# Shaping a minibinder against a VapC family toxin

The target is a VapC family toxin from a type II toxin-antitoxin system of Acidobacteriota.

Target sequence: MRVLLDAVAFLFAIENPDRLSRTARAMMREPANQRELSVVSLAEFAMKNAAGKLNLSREDALEALRRLQVSLVPYAEAHVLQLMTLPVHHRDPFDRMLIAQALAEDVPVMTCDKEFRKYKGLEVIW

Starting minibinder: SKEREEEFKKSFARFIIKLLSKSPEKFFEFMNALIDGDKEKARRIYRKFSKELGLLFFFYLFLQ

This is the structural model for those sequences.
């Protein structure tokens, strides 16, 4: 089963695993699952690092991907085309890109953000 | 035409992907400008980075 982690879920998995839901923790442990992180979330980490809001270097994020067996996935033109049709429930551009990617790929998102549930066709795991 | 519209959409997609990679901060500002309807701010950011990104056609697509 493929699952796309949002930025916060990935950060919890790194530093605060007990803040993951029981379902999310099970998803992180199951070897048959394909856990994915978007390059969009790496870009968000880079921006927040530069702003002093996060202390997670690119190297630390890449090492965490390896340790947690999370695959880094690119952002493609098809995902942007999906984004262009996305209704406005969120104003955060990184969240909007992630939601569009998940919808275009038909992949659930692991997130504790209840606003994600407002998007028709988006499966949310938490 | 539909073909021209699709070409413009793909050009916009390439700009967004390249801008995100080049400067997540400017991507954040650009996308918020679009969401807010601030076309002048969006055009300024596009002009600043368009030469570096080789995306001259984007200007027609910002109207979306």
């Amino acid at each position: 089963m493929r699952v796309l982690l949002d930025a916060v879920a990935f950060l919890f998995a790194i530093e605060n695993p007990d803040r993951l839901s029981r379902t999310a923790r099970a998803m992180m442990r199951e070897p048959a699952n394909q856990r994915e992180l978007s390059v969009v979330s790496l870009a968000e980490f880079a921006m927040k690092n530069a702003a002093g809001k996060l202390n997670l270097s690119r190297e630390d994020a890449l090492e965490a991907l390896r340790r947690l067996q999370v695959s880094l996935v690119p952002y493609a033109e098809a995902h942007v085309l999906q984004l262009m049709t996305l209704p406005v429930h969120h104003r955060d551009p990184f969240d909007r890109m992630l939601i569009a990617q998940a919808l275009a790929e038909d992949v659930p998102v692991m997130t504790c953000d209840k606003e994600f549930r407002k998007y028709k066709g988006l499966e949310v795991i938490w | 035409s539909k073909e021209r519209e699709e070409e413009f959409k793909k050009s916009f997609a390439r700009f967004i992907i390249k801008l995100l990679s080049k400067s997540p901060e400017k991507f954040f500002e650009f996308m918020n400008a679009l969401i807010d309807g601030d076309k002048e701010k969006a055009r300024r950011i596009y002009r600043k980075f368009s030469k570096e990104l080789g995306l001259l056609f984007f200007f027609y697509l910002f109207l979306q």

None of these binders has been made or tested, so every structure and binding effect is a computed prediction.

## Helix 1 and the middle of helix 2

If a binder carrying A13V and F28W were made, would it lose grip on the target? Yes, its predicted grip loosens greatly. In the starting design, Ala13 of helix 1 sits against the target's Glu77 and Val80, while Phe28 of helix 2 meets the target's Met47, Pro93 and Phe94. With both enlarged, the candidate cannot be placed reliably. Crowding is plausible, though either substitution could be responsible. The starting design remains the reference, the best design so far, on which each candidate is built.

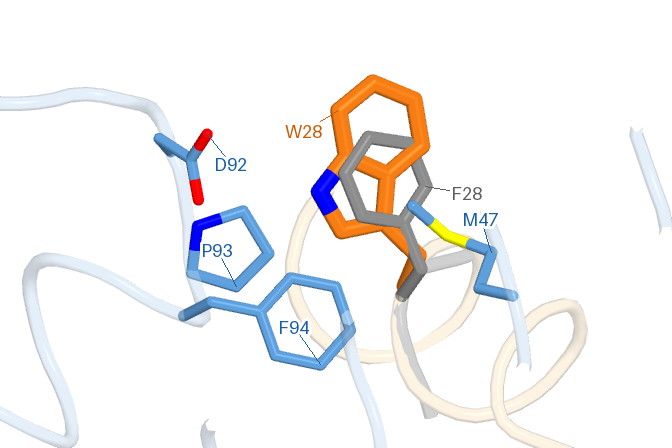
F28W near the target's Met47, Pro93 and Phe94, with the old side chain gray, the new one orange and target residues blue. In every panel, a dashed line is a polar contact in that particular model; the description keeps to bonds found in a majority of the models.

Would F27M likely compromise the binder's hold? Unlikely; the hold is predicted to tighten. The binder's Phe27 lies against the target's Pro93, Phe94 and Met97, and methionine keeps the latter two. Binder Met31 now reaches target Leu83, while binder Ile17 and Leu20 lose touch with target Glu77 and Met97, respectively. Perhaps a flexible nonpolar chain lets helix 2 settle better than a rigid ring does. F27M joins the reference.

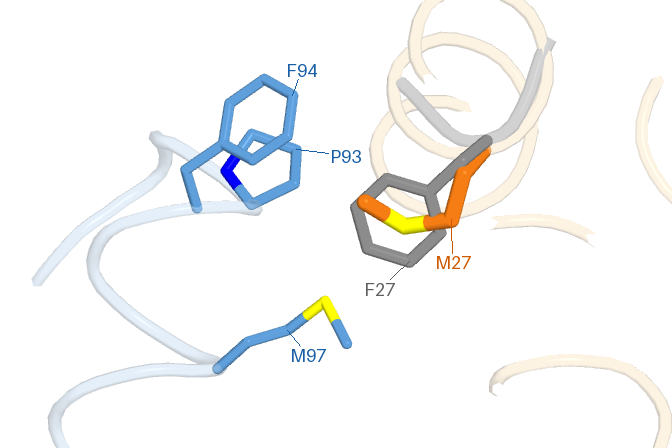
F27M beside the target's Pro93, Phe94 and Met97.

What do you think: do K9Y and I16P together push affinity up or down? Far down, in the prediction. On helix 1, Lys9 rests on the target's Leu81 and Met84, and Ile16 on its Val80; the candidate has no dependable binding arrangement. Proline lacks the backbone hydrogen that a helix needs for its bonding, which makes it a natural suspect, but the tyrosine cannot be cleared. Neither is kept.

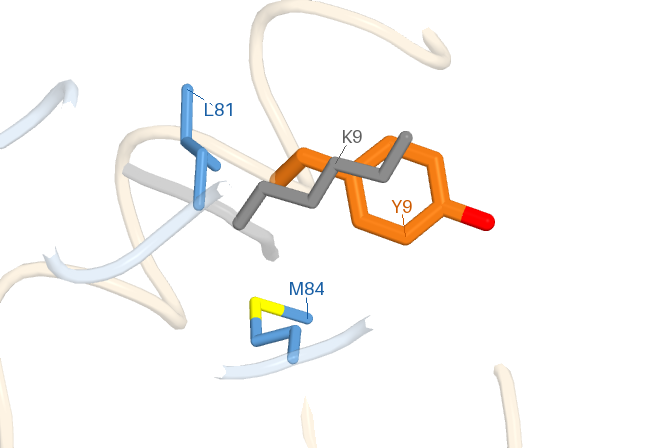
K9Y beside the target's Leu81 and Met84.

Could S11A with F28K weaken the interaction? Unlikely; it is expected to stay similar. Binder position 11 makes no consistent contact as either serine or alanine. Lys28 touches the target's Met47, Pro93 and Phe94 as phenylalanine does, presumably through its hydrocarbon stem, and binder Pro24 picks up target Phe94. An aromatic ring seems dispensable at 28, but with no clear gain the reference stays.

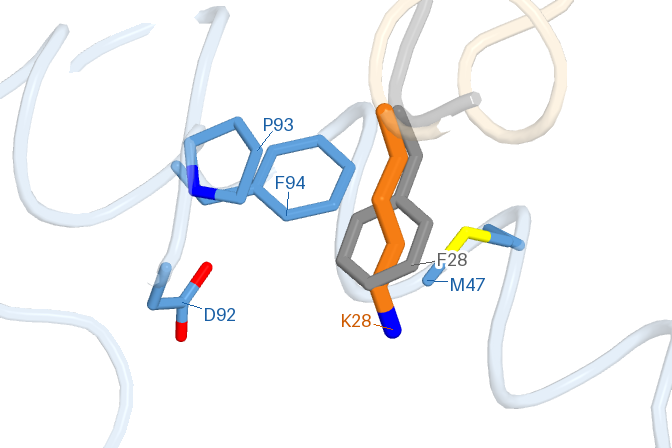
F28K among the target's Met47, Pro93 and Phe94.

## Around the target's Glu77 and Arg91

If the A13E and E25D variant were made, would its grip slip? Yes, the modelled grip loosens sharply. The binder's Ala13 adjoins target Glu77 and Val80, and its Glu25 leans on target Met47. After the substitutions, no trustworthy complex emerges. Glutamate at 13 might crowd the site and repel Glu77, while the shorter aspartate might fall short of Met47. Both are dropped.

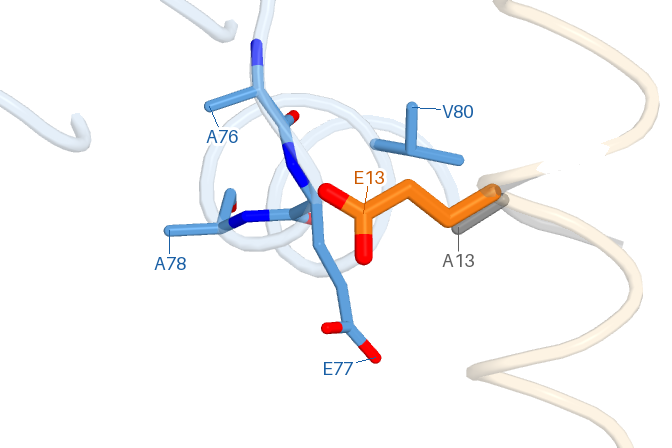
A13E laid onto the earlier design's pose, near the target's Ala76, Glu77 and Val80.

Would I17E with D36A compromise the hold? Yes, severely, according to the prediction. The reference sets Ile17 against the target's Tyr75, Ala76 and Val80, and pairs Asp36 with the target's Arg91 in a salt bridge. The candidate's placement is uncertain, but it would put a charge on a largely nonpolar patch and remove the bridging acid. Either could be costly, and neither is carried forward.

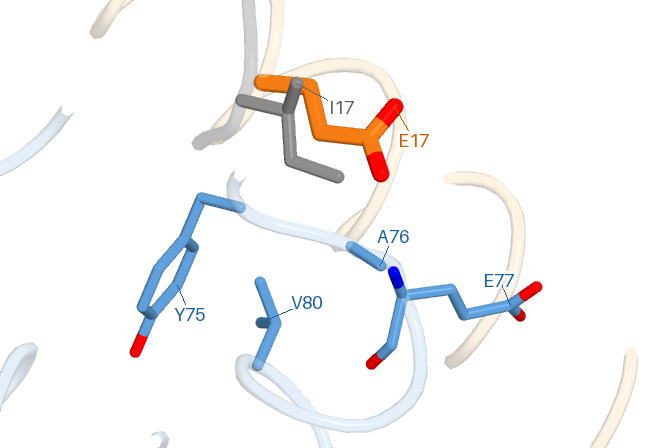
I17E laid onto the earlier design's pose, with the target's Tyr75, Ala76, Glu77 and Val80.

Which way would you expect M31K and I35R to move affinity? Computed affinity falls a long way. On helix 2, Met31 contacts the target's Leu83 and Pro93, and Ile35 lies along its Arg91. With both positively charged, the binder finds no convincing position. Lysine may suit those nonpolar neighbours poorly, and arginine may repel Arg91, though the effects cannot be separated. The reference stands.

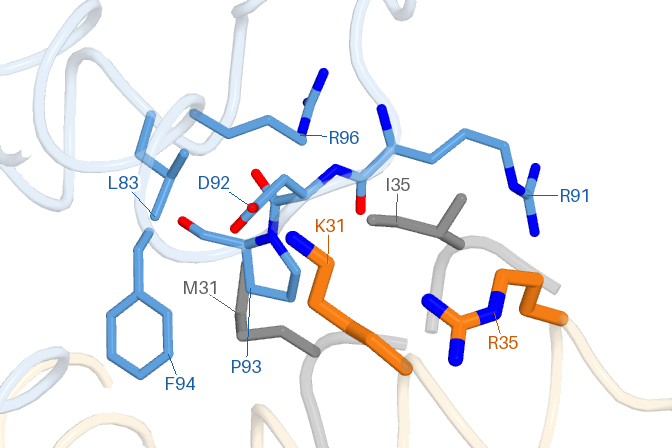
M31K and I35R laid onto the earlier design's pose, near the target's Leu83, Arg91, Pro93 and Arg96.

## The target's Val80, Leu81 and Met84

Could I16N alone weaken the interaction? Yes, a large weakening is predicted. Asparagine still touches the target's Val80, as isoleucine does, but binder Ile17 loses target Tyr75 and binder Met27 loses target Phe94. A polar amide is probably a poor partner for valine's hydrocarbon, and the disturbance appears to reach both helices. Ile16 stays.

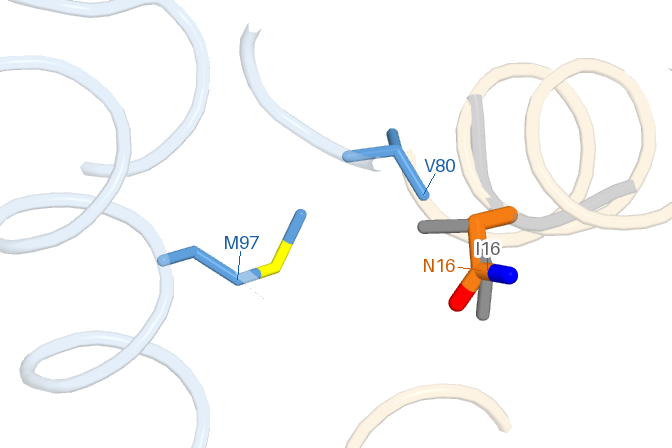
I16N beside the target's Val80 and Met97.

If we made K9V, would the binder lose grip? Yes, its computed grip becomes much looser. Valine meets the same target residues as lysine, Leu81 and Met84, so the contacts do not explain the loss. Lysine's longer reach or greater comfort in a helix may matter. The reference keeps Lys9.

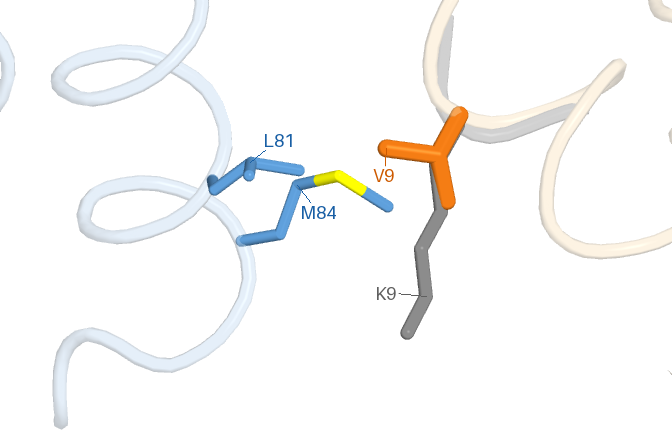
K9V beside the target's Leu81 and Met84.

## The edges of the interface

Is K10R with I35L likely to compromise the hold? No, the modelled hold tightens. Binder position 10 only grazes target Glu77, whether lysine or arginine. Leu35 keeps isoleucine's contact with the target's Arg91 and adds its Arg96, while binder Ile17 regains target Glu77. Leucine's shape may fit the arginines' hydrocarbon stems better, although neither substitution is tested alone. Both enter the reference.

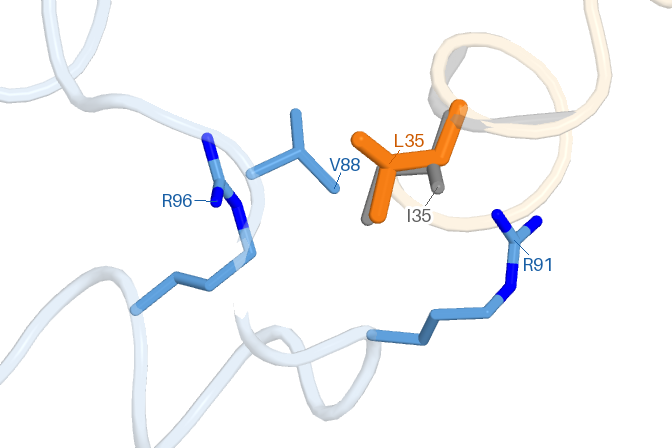
I35L among the target's Val88, Arg91 and Arg96.

What is your guess for R10F with R14L: affinity up or down? Steeply down, by prediction. Both binder arginines merely brush the target's Glu77, yet without them no reliable complex is found. They may attract that acid from a distance, or nonpolar replacements may be ill suited to this edge. Both arginines remain.

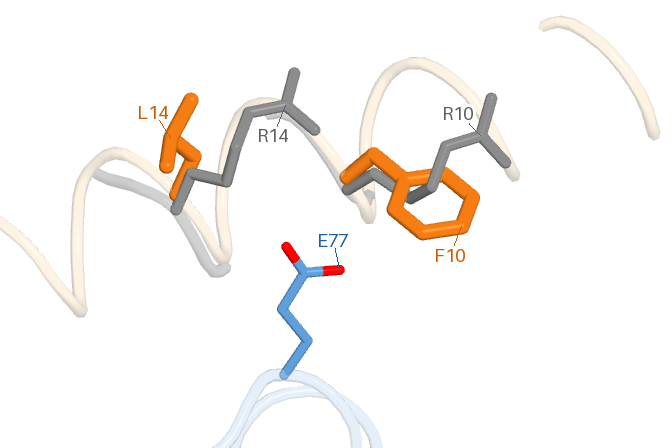
R10F and R14L laid onto the earlier design's pose, near the target's Glu77.

## The middle of helix 1

Could I16V weaken the interaction? Unlikely; its predicted strength stays similar. Valine preserves the binder's contact with target Val80. Unlike asparagine, it keeps the branched, nonpolar character of isoleucine, which seems to count for more here than one carbon of length. The reference is unchanged.

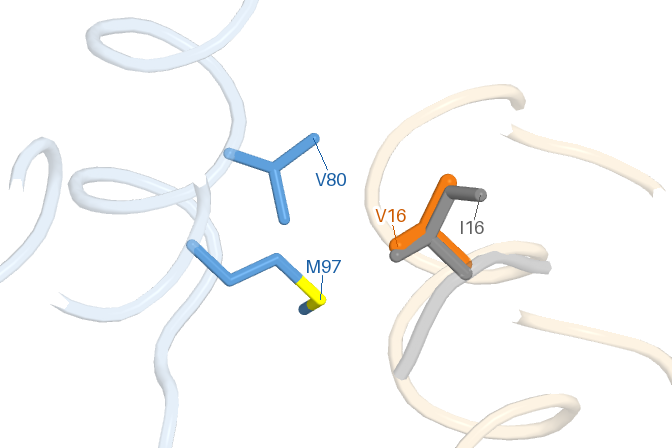
I16V beside the target's Val80 and Met97.

If I16V and I17V were made together, would the grip loosen? No, it is expected to stay about the same. Binder Val16 still meets target Val80, while Val17 keeps the target's Ala76 and Glu77 but gives up its Tyr75 and Val80. New contacts may compensate: binder Arg14 meets target Glu77, binder Leu20 meets target Tyr75, and binder Leu35 forms a backbone hydrogen bond to target Arg91. The pair is not adopted.

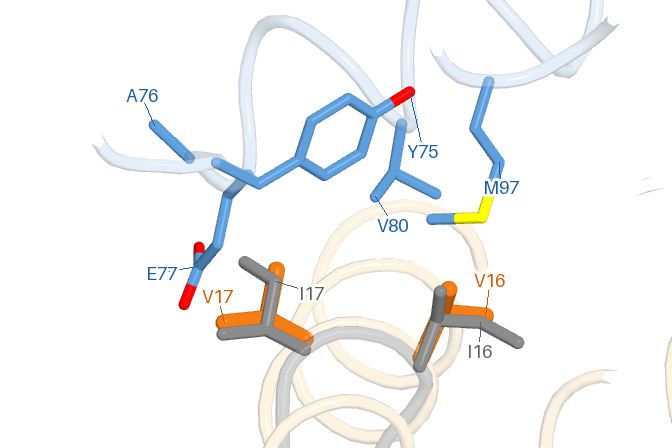
I16V and I17V with the target's Tyr75, Ala76, Glu77 and Val80.

Would I17K with E25M compromise the hold? Yes, the predicted hold suffers badly. Where the binder's Ile17 nestles against target Tyr75, Ala76, Glu77 and Val80, lysine only skims Tyr75, Glu77 and Val80. Binder Leu20 also loses target Val40, whereas Met25 retains glutamate's contact with target Met47. Suspicion falls on the charge at 17, as with I17E, though neither case isolates it. The candidate is set aside.

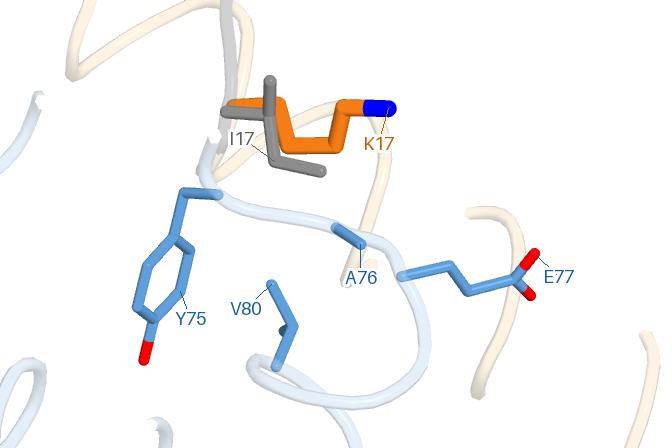
I17K near the target's Tyr75, Ala76, Glu77 and Val80.

Do R10Y and A13L, in your view, raise or lower affinity? They lower the computed affinity greatly. The binder sits differently: position 10 trades its faint contact with target Glu77 for one with target Pro93, and position 13 leaves the target's Glu77 and Val80 for its Pro93, Phe94 and Met97. Leucine may not fit where alanine does, an inference consistent with the valine and glutamate candidates. Neither substitution is kept.

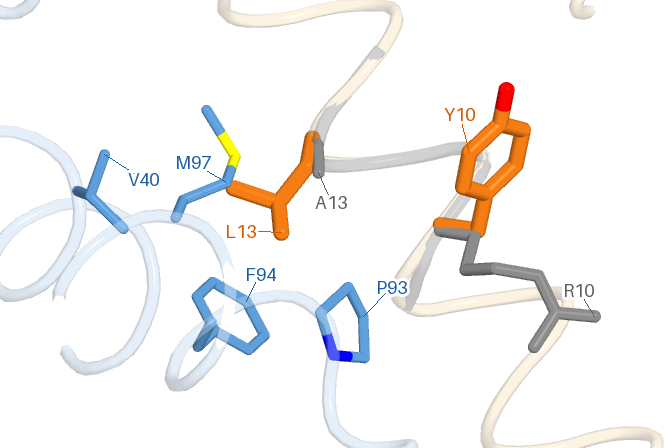
A13L and R10Y, with the old binder laid onto the new pose, near the target's Pro93, Phe94 and Met97.

## Helix 2 over the target's Pro93 and Phe94

Could F28A with N32T weaken the interaction? Unlikely; the pair is predicted to strengthen it. Binder Ala28 lets go of the target's Met47 but keeps its Pro93 and Phe94. Binder Thr32 only brushes target Arg91 and Pro93, where asparagine rests on Pro93. Meanwhile, binder Pro24 gains target Phe94 and binder Met31 gains target Met97. Less bulk may let helix 2 seat more closely, though the credit cannot be divided. Both substitutions join the reference.

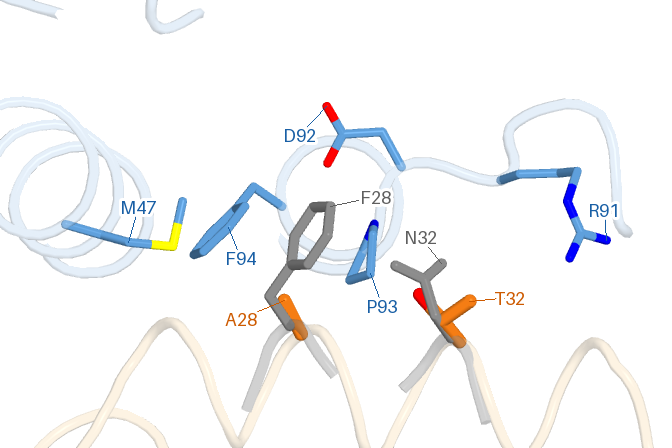
F28A and N32T with the target's Met47, Arg91, Pro93 and Phe94.

## Helix 1 against the target's Tyr75 and Val80

If I17V were made on this reference, would it lose grip? No, the modelled grip is about the same. The shorter side chain again keeps the target's Ala76 and Glu77 and loses its Tyr75 and Val80. Binder Leu20 picks up Tyr75, which may offset the loss. Ile17 is retained.

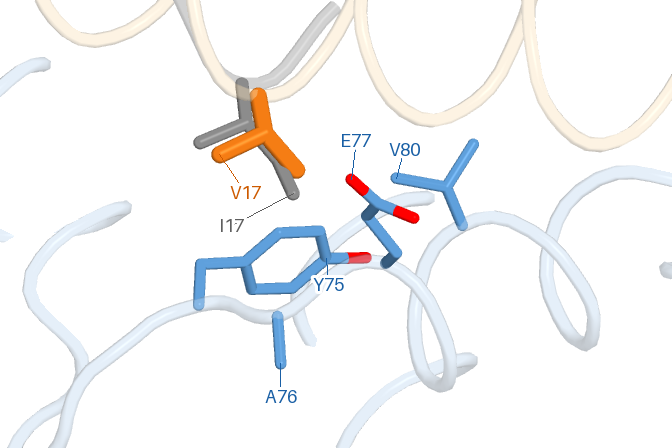
I17V beside the target's Tyr75, Ala76, Glu77 and Val80.

Would I16V compromise the hold in this setting? Unlikely; the predicted hold stays much as it is. Valine maintains the contact with target Val80, and although binder Met31 loses target Met97, there is no clear cost. The reference keeps Ile16.

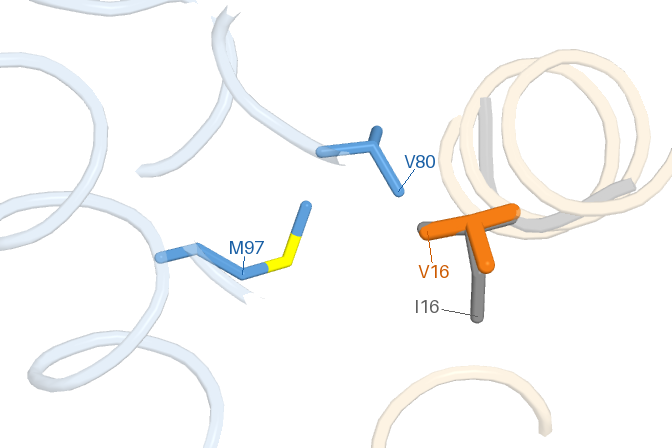
I16V near the target's Val80 and Met97.

## The interface as a whole

The best design carries K10R, F27M, F28A, N32T and I35L. It is predicted to bind far better than the start, and its interface is modelled with confidence.

Final sequence: SKEREEEFKRSFARFIIKLLSKSPEKMAEFMTALLDGDKEKARRIYRKFSKELGLLFFFYLFLQ

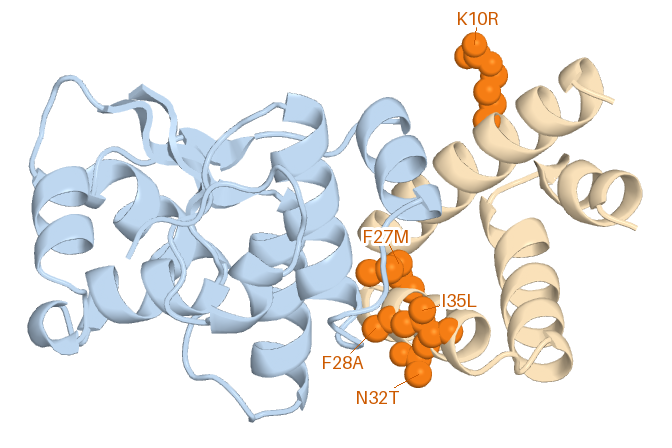
The whole final complex, with the target pale blue, the binder pale orange and side chains that differ from the start as orange spheres.

So what does this target want? Along binder helix 1, the predictions favor Lys9 against target Leu81 and Met84, a small alanine at 13, and branched nonpolar residues at 16 and 17, where isoleucine and valine serve about equally. Binder Phe12 covers target Val80 and Met84, and binder Leu20 covers target Val40 and Ala43, though neither is varied. Arginines at 10 and 14 seem worth keeping near the target's Glu77.

Along helix 2, they favor flexible Met27 and Met31, with compact Ala28 and Thr32, over the target's Pro93, Phe94 and Met97. Binder Pro24 and Glu25 extend this surface to target Ala43 and Met47. At the other end, binder Leu35 lies along target Arg91 and Arg96, and binder Asp36 forms the salt bridge to Arg91.

The predictions argue most directly against valine at 9 and asparagine at 16. With less certainty, because the substitutions come in pairs, they also discourage anything larger than alanine at 13, proline at 16, either charge at 17, nonpolar residues at 10 and 14, and positive charges at 31 and 35.